User: Which surface of this target, an ArsR family transcriptional regulator from Alphaproteobacteria, does the 67-residue minibinder cover?

Target: MDIKQTTSAFAALSQTTRLEALRILIKSGADGMLAGDISDMMEVRQNTMSANLSVLLHAGLVRNEREGRSIRYYADFEGLRGVLAFLMEDCCGGSPEKCQPLINEIACAC

Starting binder: STARIALKILNAALAKLKGEKESFTEEDEKKYSSEELSDAFLLALRVATYLKNGDIEKAKKAMKEAQ

In silico complex, binder last:
């Protein structure tokens, strides 16, 4: 996963509608969900939902498959793992000692 | 819990950056359901985003709420 794709993924996750759509797809698991059903569930216009799903697709956070006249979307777990690995690398700037105290603080919240 | 799995994922990413043995492997993934892994990866991504932005308190709050 390159820097541009990772930056796109970060931007895609920073918007409420896209984050909620991704959340729905993750919960759908292997079955995924038709684009129209996602639109109906979230009460978002189909053209708006289509644009948001396209952003997630371009960012590598979801994948889709044509099902007759419909399109079914799935969360892309390999893409999600790739984005996380790159974000952690970018966050630390190659200096893991800067990240360890932050992760330790978060671990205390658990 | 989602928070504990997310923490394992974050620690594995940090260990890889430090050149250490990865602590969260494909074997560990098999022990959790796809829903548990999915929730944990999404939480880990949110927390990493907060940390990148310097929003440490939001990161801590997100982890505490996911316990």
């Amino acid at each position: 996963m390159d820097i541009k794709q990772t930056t796109s993924a970060f931007a895609a996750l920073s918007q409420t509608t896209r984050l909620e759509a991704l959340r729905i797809l993750i919960k759908s698991g292997a079955d995924g969900m038709l684009a129209g059903d996602i639109s109906d569930m979230m009460e978002v216009r189909q053209n708006t939902m289509s644009a948001n799903l396209s952003v997630l697709l371009h960012a590598g956070l979801v994948r889709n498959e044509r099902e007759g006249r419909s399109i079914r979307y799935y969360a892309d777990f390999e893409g999600l793992r790739g984005v996380l690995a790159f974000l952690m690398e970018d966050c630390c700037g190659g200096s893991p000692e800067k990240c360890q105290p932050l992760i330790n603080e978060i671990a205390c919240a658990c | 819990s989602t928070a504990r799995i997310a923490l394992k994922i974050l620690n594995a990413a940090l260990a890889k950056l430090k050149g250490e043995k990865e602590s969260f492997t494909e074997e560990d993934e098999k022990k959790y359901s796809s829903e548990e892994l999915s929730d944990a990866f999404l939480l880990a991504l949110r927390v990493a985003t907060y940390l990148k932005n310097g929003d440490i308190e939001k990161a801590k709050k997100a982890m505490k709420e996911a316990q």

Model: It covers a largely hydrophobic, helical surface with charged residues around it. Binder helix 3 runs across target R23, I26, R81, L84 and L87. Helix 1 lies against target M88 and the stretch around P96, while helix 4 meets target L102 and I106. Binder E29 and K52 form salt bridges with target R81 and D90, respectively.

Every structure and binding outcome here is computed, with nothing measured. Each variant mutates the best binder so far, called the parent sequence, and is compared with it.

User: How would you categorise I56T: affinity-enhancing, affinity-reducing or affinity-neutral?

Model: Affinity-neutral, as predicted. I56, in binder helix 4, rests against target L102. Threonine is smaller and more polar, but this variant has no reliable pose to show what becomes of that contact. The parent sequence stays.

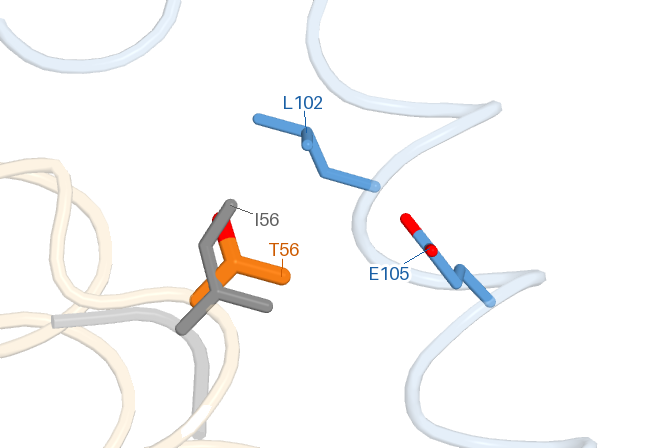
I56T near target L102 and E105, with the old side chain in gray, the new one in orange and target residues in blue. Here and below, any dashes link polar atoms that lie close in one sampled model; the text follows the consensus of the predictions, so the two can differ.

User: What would you expect E29L with M63E to do to binding strength?

Model: Probably weaken it, so neither is kept. Binder E29, in helix 2, pairs with target R81, and M63, in helix 4, lies against target I106 and C110. The new pose is uncertain. Leucine cannot form a salt bridge and glutamate suits a nonpolar patch poorly, so either could be responsible.

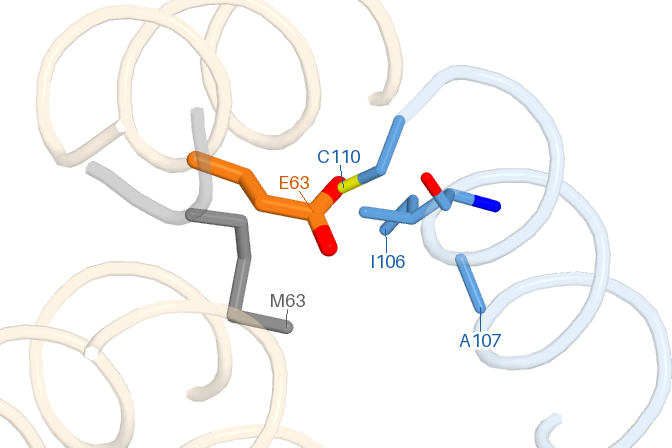
M63E with target I106, A107 and C110.

User: Claim: the I56V, K64Y variant binds better than the parent sequence. Agree or disagree?

Model: Disagree; it is predicted to be about equal and is not adopted. The shorter valine only grazes target L102 and E105. At binder position 64, also in helix 4, tyrosine brushes target A109 just as lysine does. Together with I56T, this suggests that close packing at 56 matters little.

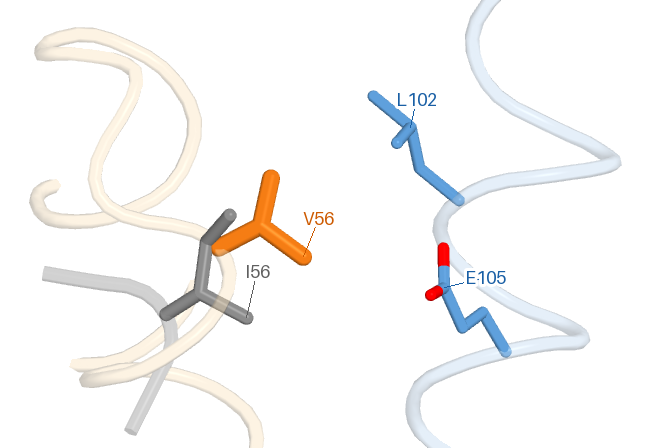
I56V beside target L102 and E105.

User: Should S38G with L42Y bind worse than the parent sequence?

Model: No, about the same in the prediction, so the parent sequence stands. Both are in binder helix 3. Serine sits against target I26, whereas glycine only skims I26 and K27. Tyrosine keeps leucine's contact with target R23, and binder D39 gains a salt bridge to target K27. Gains and losses may cancel.

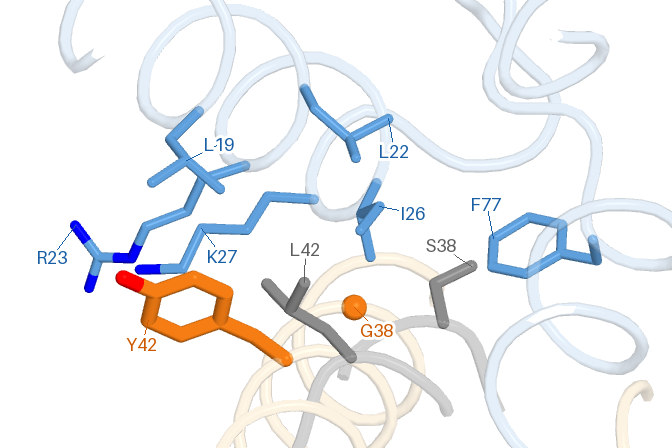
S38G and L42Y with target L22, R23, I26 and K27.

User: Which category does S38A alone fall into?

Model: Predicted affinity-enhancing. Alanine keeps serine's contact with target I26 and also settles against K27. Its methyl group plausibly suits isoleucine and the nonpolar stem of lysine better than a hydroxyl does, and alanine favors a helix more than serine or glycine. S38A joins the parent sequence.

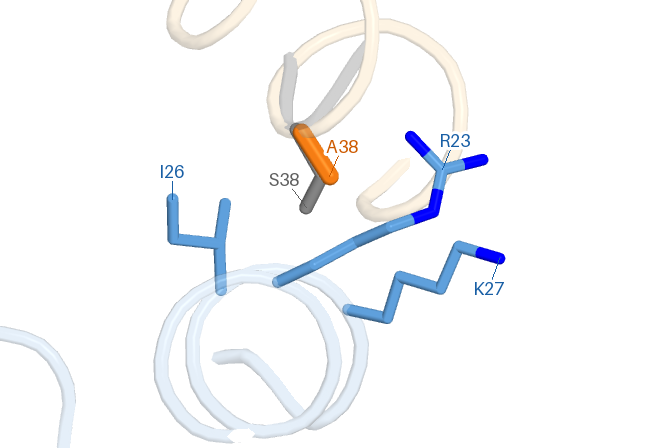
S38A near target R23, I26 and K27, with the old binder overlaid on the new pose.

User: What is L10Y likely to do to binding, if anything?

Model: Probably weaken it, and it is dropped. In the parent sequence, L10 of binder helix 1 lightly touches target L84, M88 and I103. The variant cannot be placed with confidence, but a bulky ring with a hydroxyl may fit badly among those nonpolar side chains.

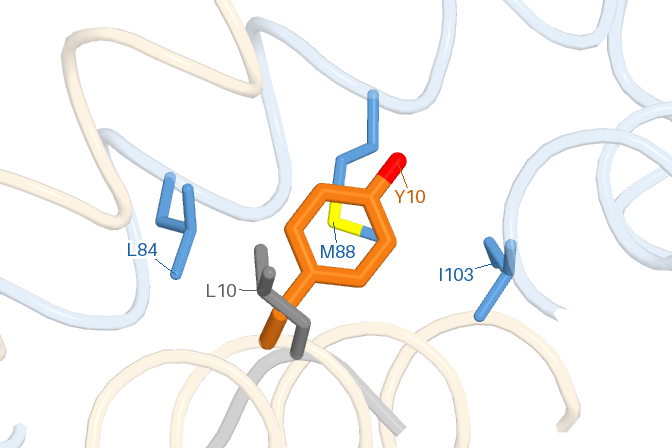
L10Y among target L84, M88 and I103.

User: Claim: E29R with D39Y makes a better binder. Do you agree?

Model: No; it is predicted to bind worse and is set aside. Binder E29 pairs with target R81, and D39, in helix 3, with target R23. No dependable pose emerges. Both mutations remove an acid facing an arginine, and R29 could also repel target R81, but their effects cannot be separated.

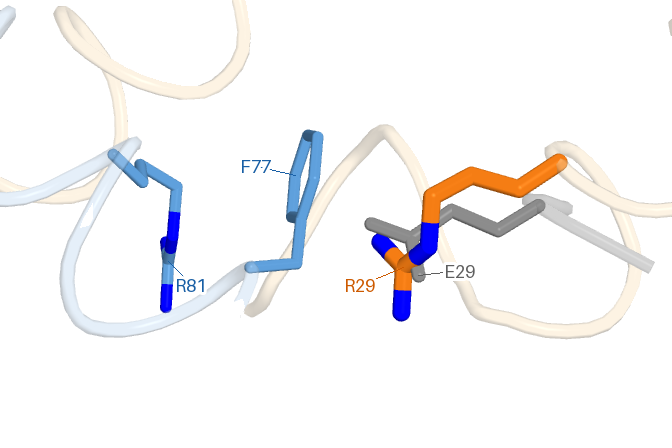
E29R with target F77 and R81.

User: Would F41L with A59V bind worse than the parent sequence?

Model: Yes, worse by prediction, so the parent sequence holds. F41, in binder helix 3, nestles against target F77, L80 and R81, while A59, in helix 4, meets target I106. The variant's placement is unclear. Leucine may underfill the ring's site, or valine may crowd target I106.

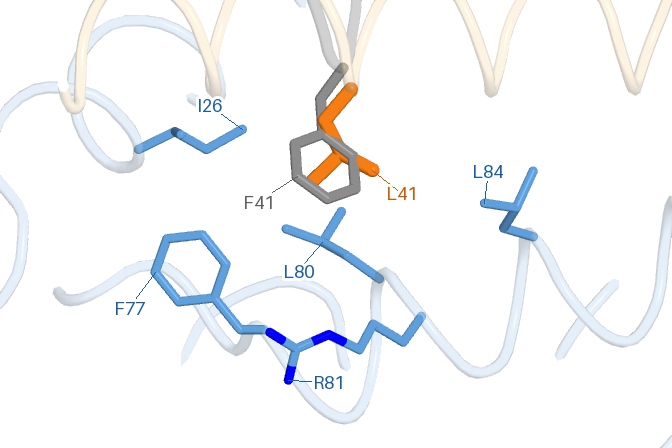
F41L with target I26, F77, L80, R81 and L84.

User: Does L10G with F41M enhance affinity, reduce it or leave it alone?

Model: It is predicted to reduce it, and neither is kept. With no trustworthy pose, the reasons are inferred. Glycine removes the side chain near target L84, M88 and I103 and may loosen binder helix 1. Methionine offers target F77, L80 and R81 a flexible chain in place of a flat ring.

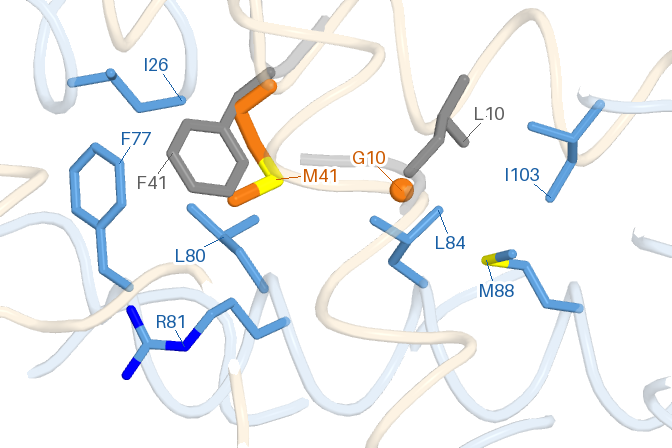
F41M and L10G with target F77, L80, R81, L84, M88 and I103.

User: What do you expect from L14T with L42W?

Model: Probably weaker binding, so the pair is dropped. In binder helix 1, L14 lies against target P96, C99 and Q100, whereas threonine meets I103 instead. Tryptophan at 42 extends from target R23 to L19 and I26. Binder F41, however, loses target F77 and R81, while E29 picks up F77. The large ring may displace its neighbor, or the loss of L14 may be the main cost.

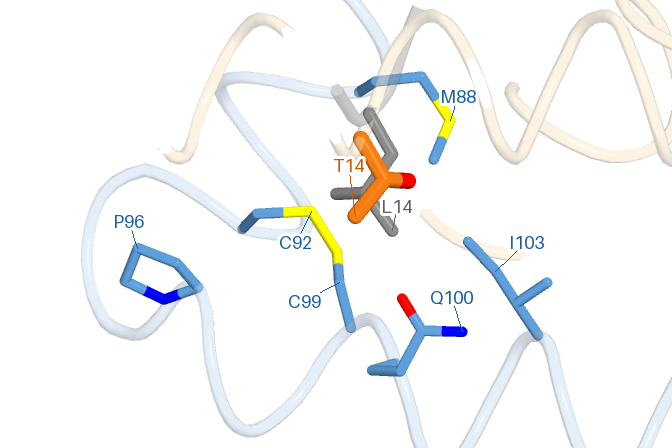
L14T with target P96, C99, Q100 and I103.

User: Claim: F41P with A44M improves on the parent sequence. Agree or disagree?

Model: Disagree; it is predicted to bind far worse and is discarded. The new pose is unresolved. Proline removes the ring that meets target F77, L80 and R81, and probably distorts binder helix 3. One turn along, methionine may be too long for the space where A44 touches target L84.

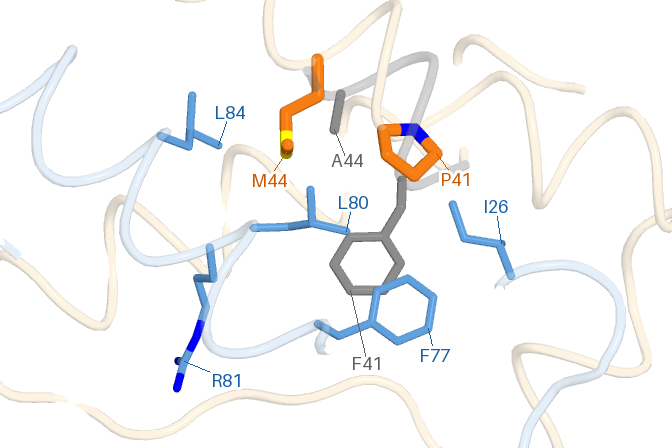
F41P and A44M with target F77, L80, R81 and L84.

User: Should the S34D, F41L variant bind worse?

Model: Yes, it is expected to, and it is not retained. At position 34 in binder helix 3, aspartate lies against target K27 as serine does. L41 keeps target F77 and L80 and reaches I26, but loses R81. Both variants with F41L fare worse, which points toward the missing ring, though neither isolates it.

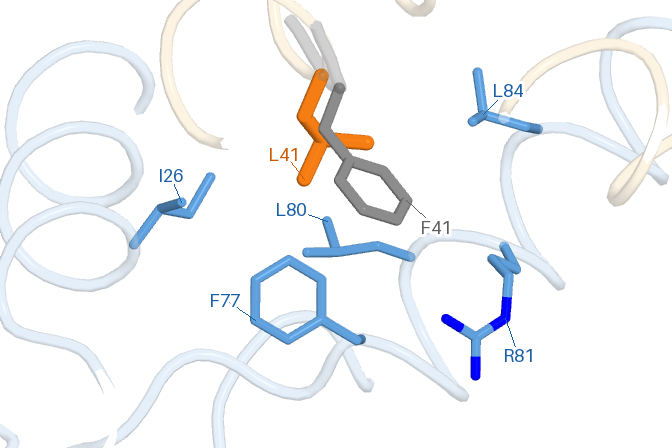
F41L among target I26, F77, L80, R81 and L84.

User: How would you classify N11Y with K18R?

Model: Predicted affinity-neutral, leaving the parent sequence unchanged. Both are in binder helix 1. Asparagine grazes target Q100 and I103, while tyrosine presses against I103 and hydrogen-bonds to N104. Arginine preserves lysine's contact with target P96 and hydrogen bond to Q100. Binder A13 gains target M88, but F41 loses target R81 and L51 loses target L102, perhaps offsetting the gains.

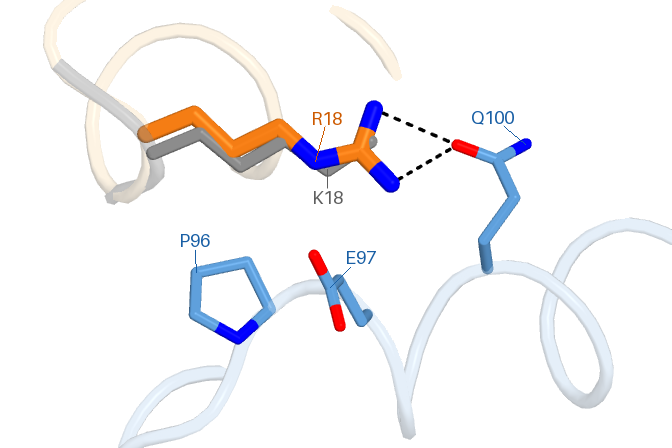
K18R with target P96, E97 and Q100.

User: What should S34A do to the strength of binding?

Model: Probably nothing, and it is not carried forward. Alanine rests against target K27, as serine and aspartate do. The serine hydroxyl seems dispensable here.

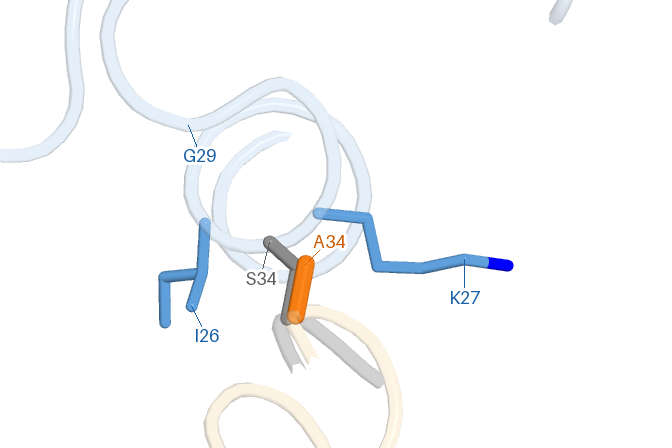
S34A near target I26, K27 and G29.

User: Claim: L45E is a better binder than the parent sequence. Is that so?

Model: No; it is modelled as worse, so leucine stays. L45, in the middle of binder helix 3, sits against target L13 and L84. The variant has no convincing pose, but burying a carboxylate among leucines would probably cost hydration with no countercharge in return.

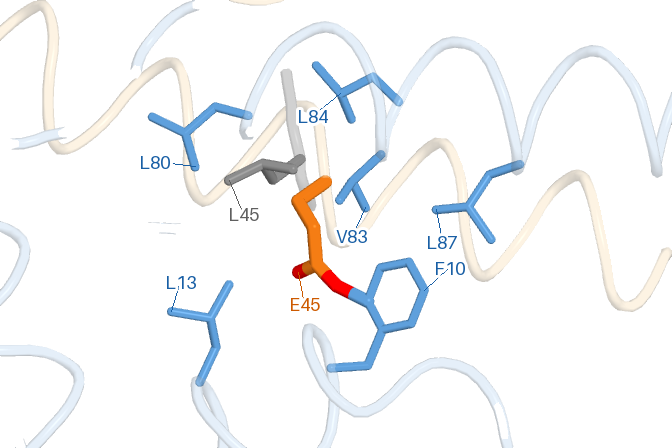
L45E with target F10, L13, V83, L84 and L87.

User: Would E29Q with K52R bind worse than the parent sequence?

Model: Yes, the prediction is worse, and both are left out. Glutamine loses the salt bridge to target R81 and finds no stable partner. At 52, in binder helix 3, arginine keeps the bridge to target D90 and touches L87. Binder N11 and K18 gain contacts with target Q100 and E97, respectively, while F41 loses target R81 and L51 loses target L102. The missing charge at 29 is a plausible cause, since every variant lacking it fares worse, though each carries another mutation.

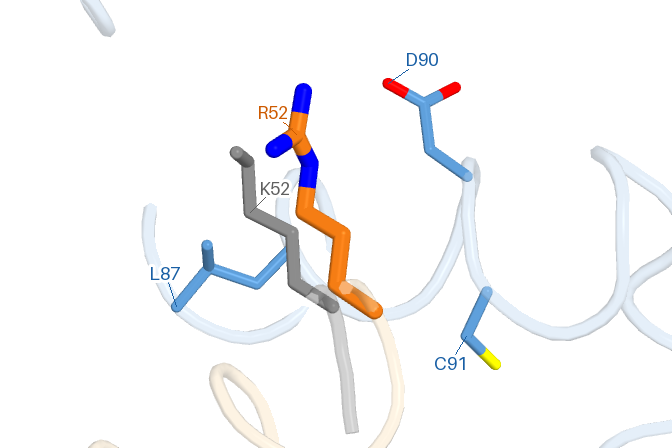
K52R with target L87, D90 and C91.

User: Categorise A12S with L42I.

Model: Affinity-enhancing, by prediction, and both enter the parent sequence. Position 12, in binder helix 1, has no lasting target contact as alanine or serine. Isoleucine at 42 keeps target R23 and adds L22. Binder E29 and L37 gain target F77, while L14 loses target C99 and L51 loses target L102. Isoleucine's branching may fit this spot better, but A12S could contribute indirectly.

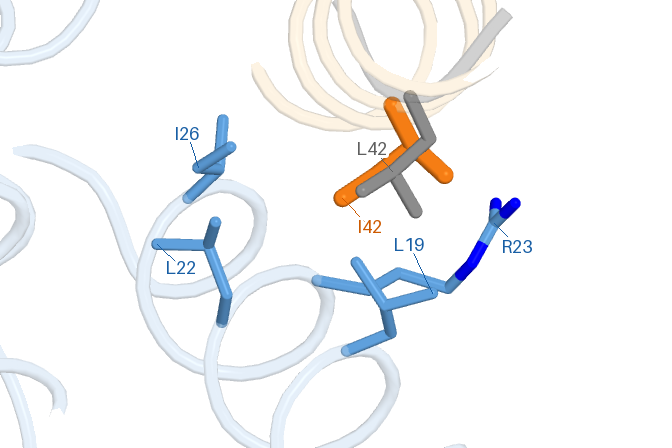
L42I with target L19, L22, R23 and I26.

User: What effect would you expect from L17E with K52I?

Model: Probably weaker binding, so neither is adopted. L17, in binder helix 1, touches target M88, E89 and P96. Glutamate trades P96 for A85 and puts its negative charge close to E89. Isoleucine at 52 keeps target F10 and L87 and adds C91, but gives up the D90 salt bridge. Binder Q67 also loses its backbone hydrogen bond to target C110. The poorer charge pairing likely outweighs new contacts made by binder N11 and L14.

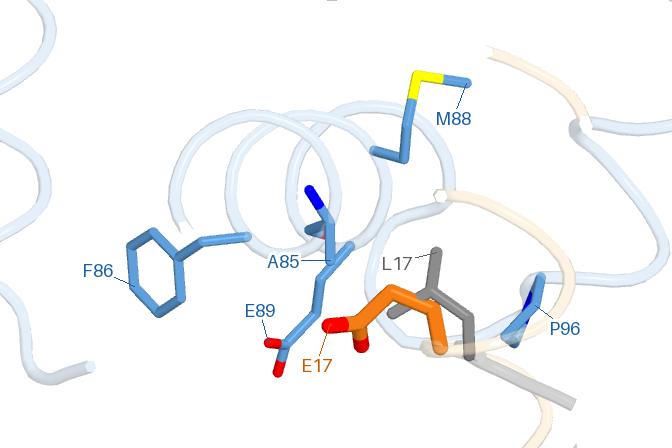
L17E with target A85, M88, E89 and P96.

User: Claim: I9P with F41W binds better than the parent sequence. Agree or disagree?

Model: Agree, it is predicted to bind better, and both are carried forward. Tryptophan keeps phenylalanine's contacts with target F77, L80, R81 and L84 and extends to I26. Proline, in binder helix 1, only brushes target L84, as isoleucine does. Binder L10 now meets target M88, and E35 forms a salt bridge with target R23. The larger ring plausibly fills its site better, although no variant separates it from I9P, whose direct contacts explain little.

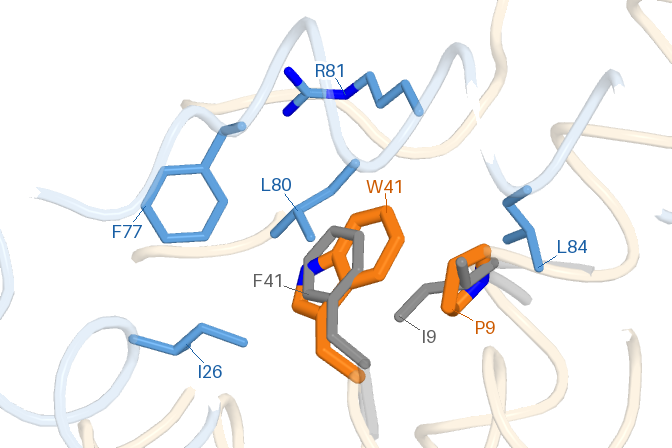
F41W and I9P with target I26, F77, L80, R81 and L84.

User: Which design is best overall?

Model: The one carrying I9P, A12S, S38A, F41W and L42I. It is predicted to bind far better than the starting binder, with a confidently modelled interface.

Final binder: STARIALKPLNSALAKLKGEKESFTEEDEKKYSSEELADAWILALRVATYLKNGDIEKAKKAMKEAQ

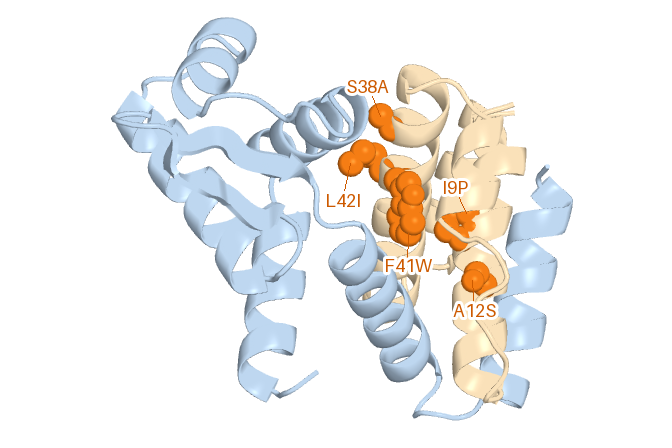
The whole final complex, with the target in pale blue, the binder in pale orange and side chains that differ from the start as orange spheres.

User: What does this target want from a binder?

Model: The predictions favor a nonpolar face centered on binder helix 3. That means a small alanine at 38 against target I26 and K27, a large aromatic at 41 among target I26, F77, L80, R81 and L84, isoleucine at 42 by target L22 and R23, and leucine at 45 against target L13 and L84. They also favor keeping binder L10, L14 and L17 along target M88 and P96, and M63 against target I106.

Around that face, they favor complementary charges: binder E29 with target R81, D39 with target R23, and K52 with target D90. Binder positions 34, 56 and 64 appear tolerant of the substitutions tried.

They disfavor acids at the nonpolar positions 17, 45 and 63, non-aromatic residues at 41, tyrosine or glycine at 10, and loss of those salt bridges. The evidence is most direct at 38 and 45 and for tyrosine at 10, where single mutations change the outcome; most of the rest comes from paired mutations and is less certain.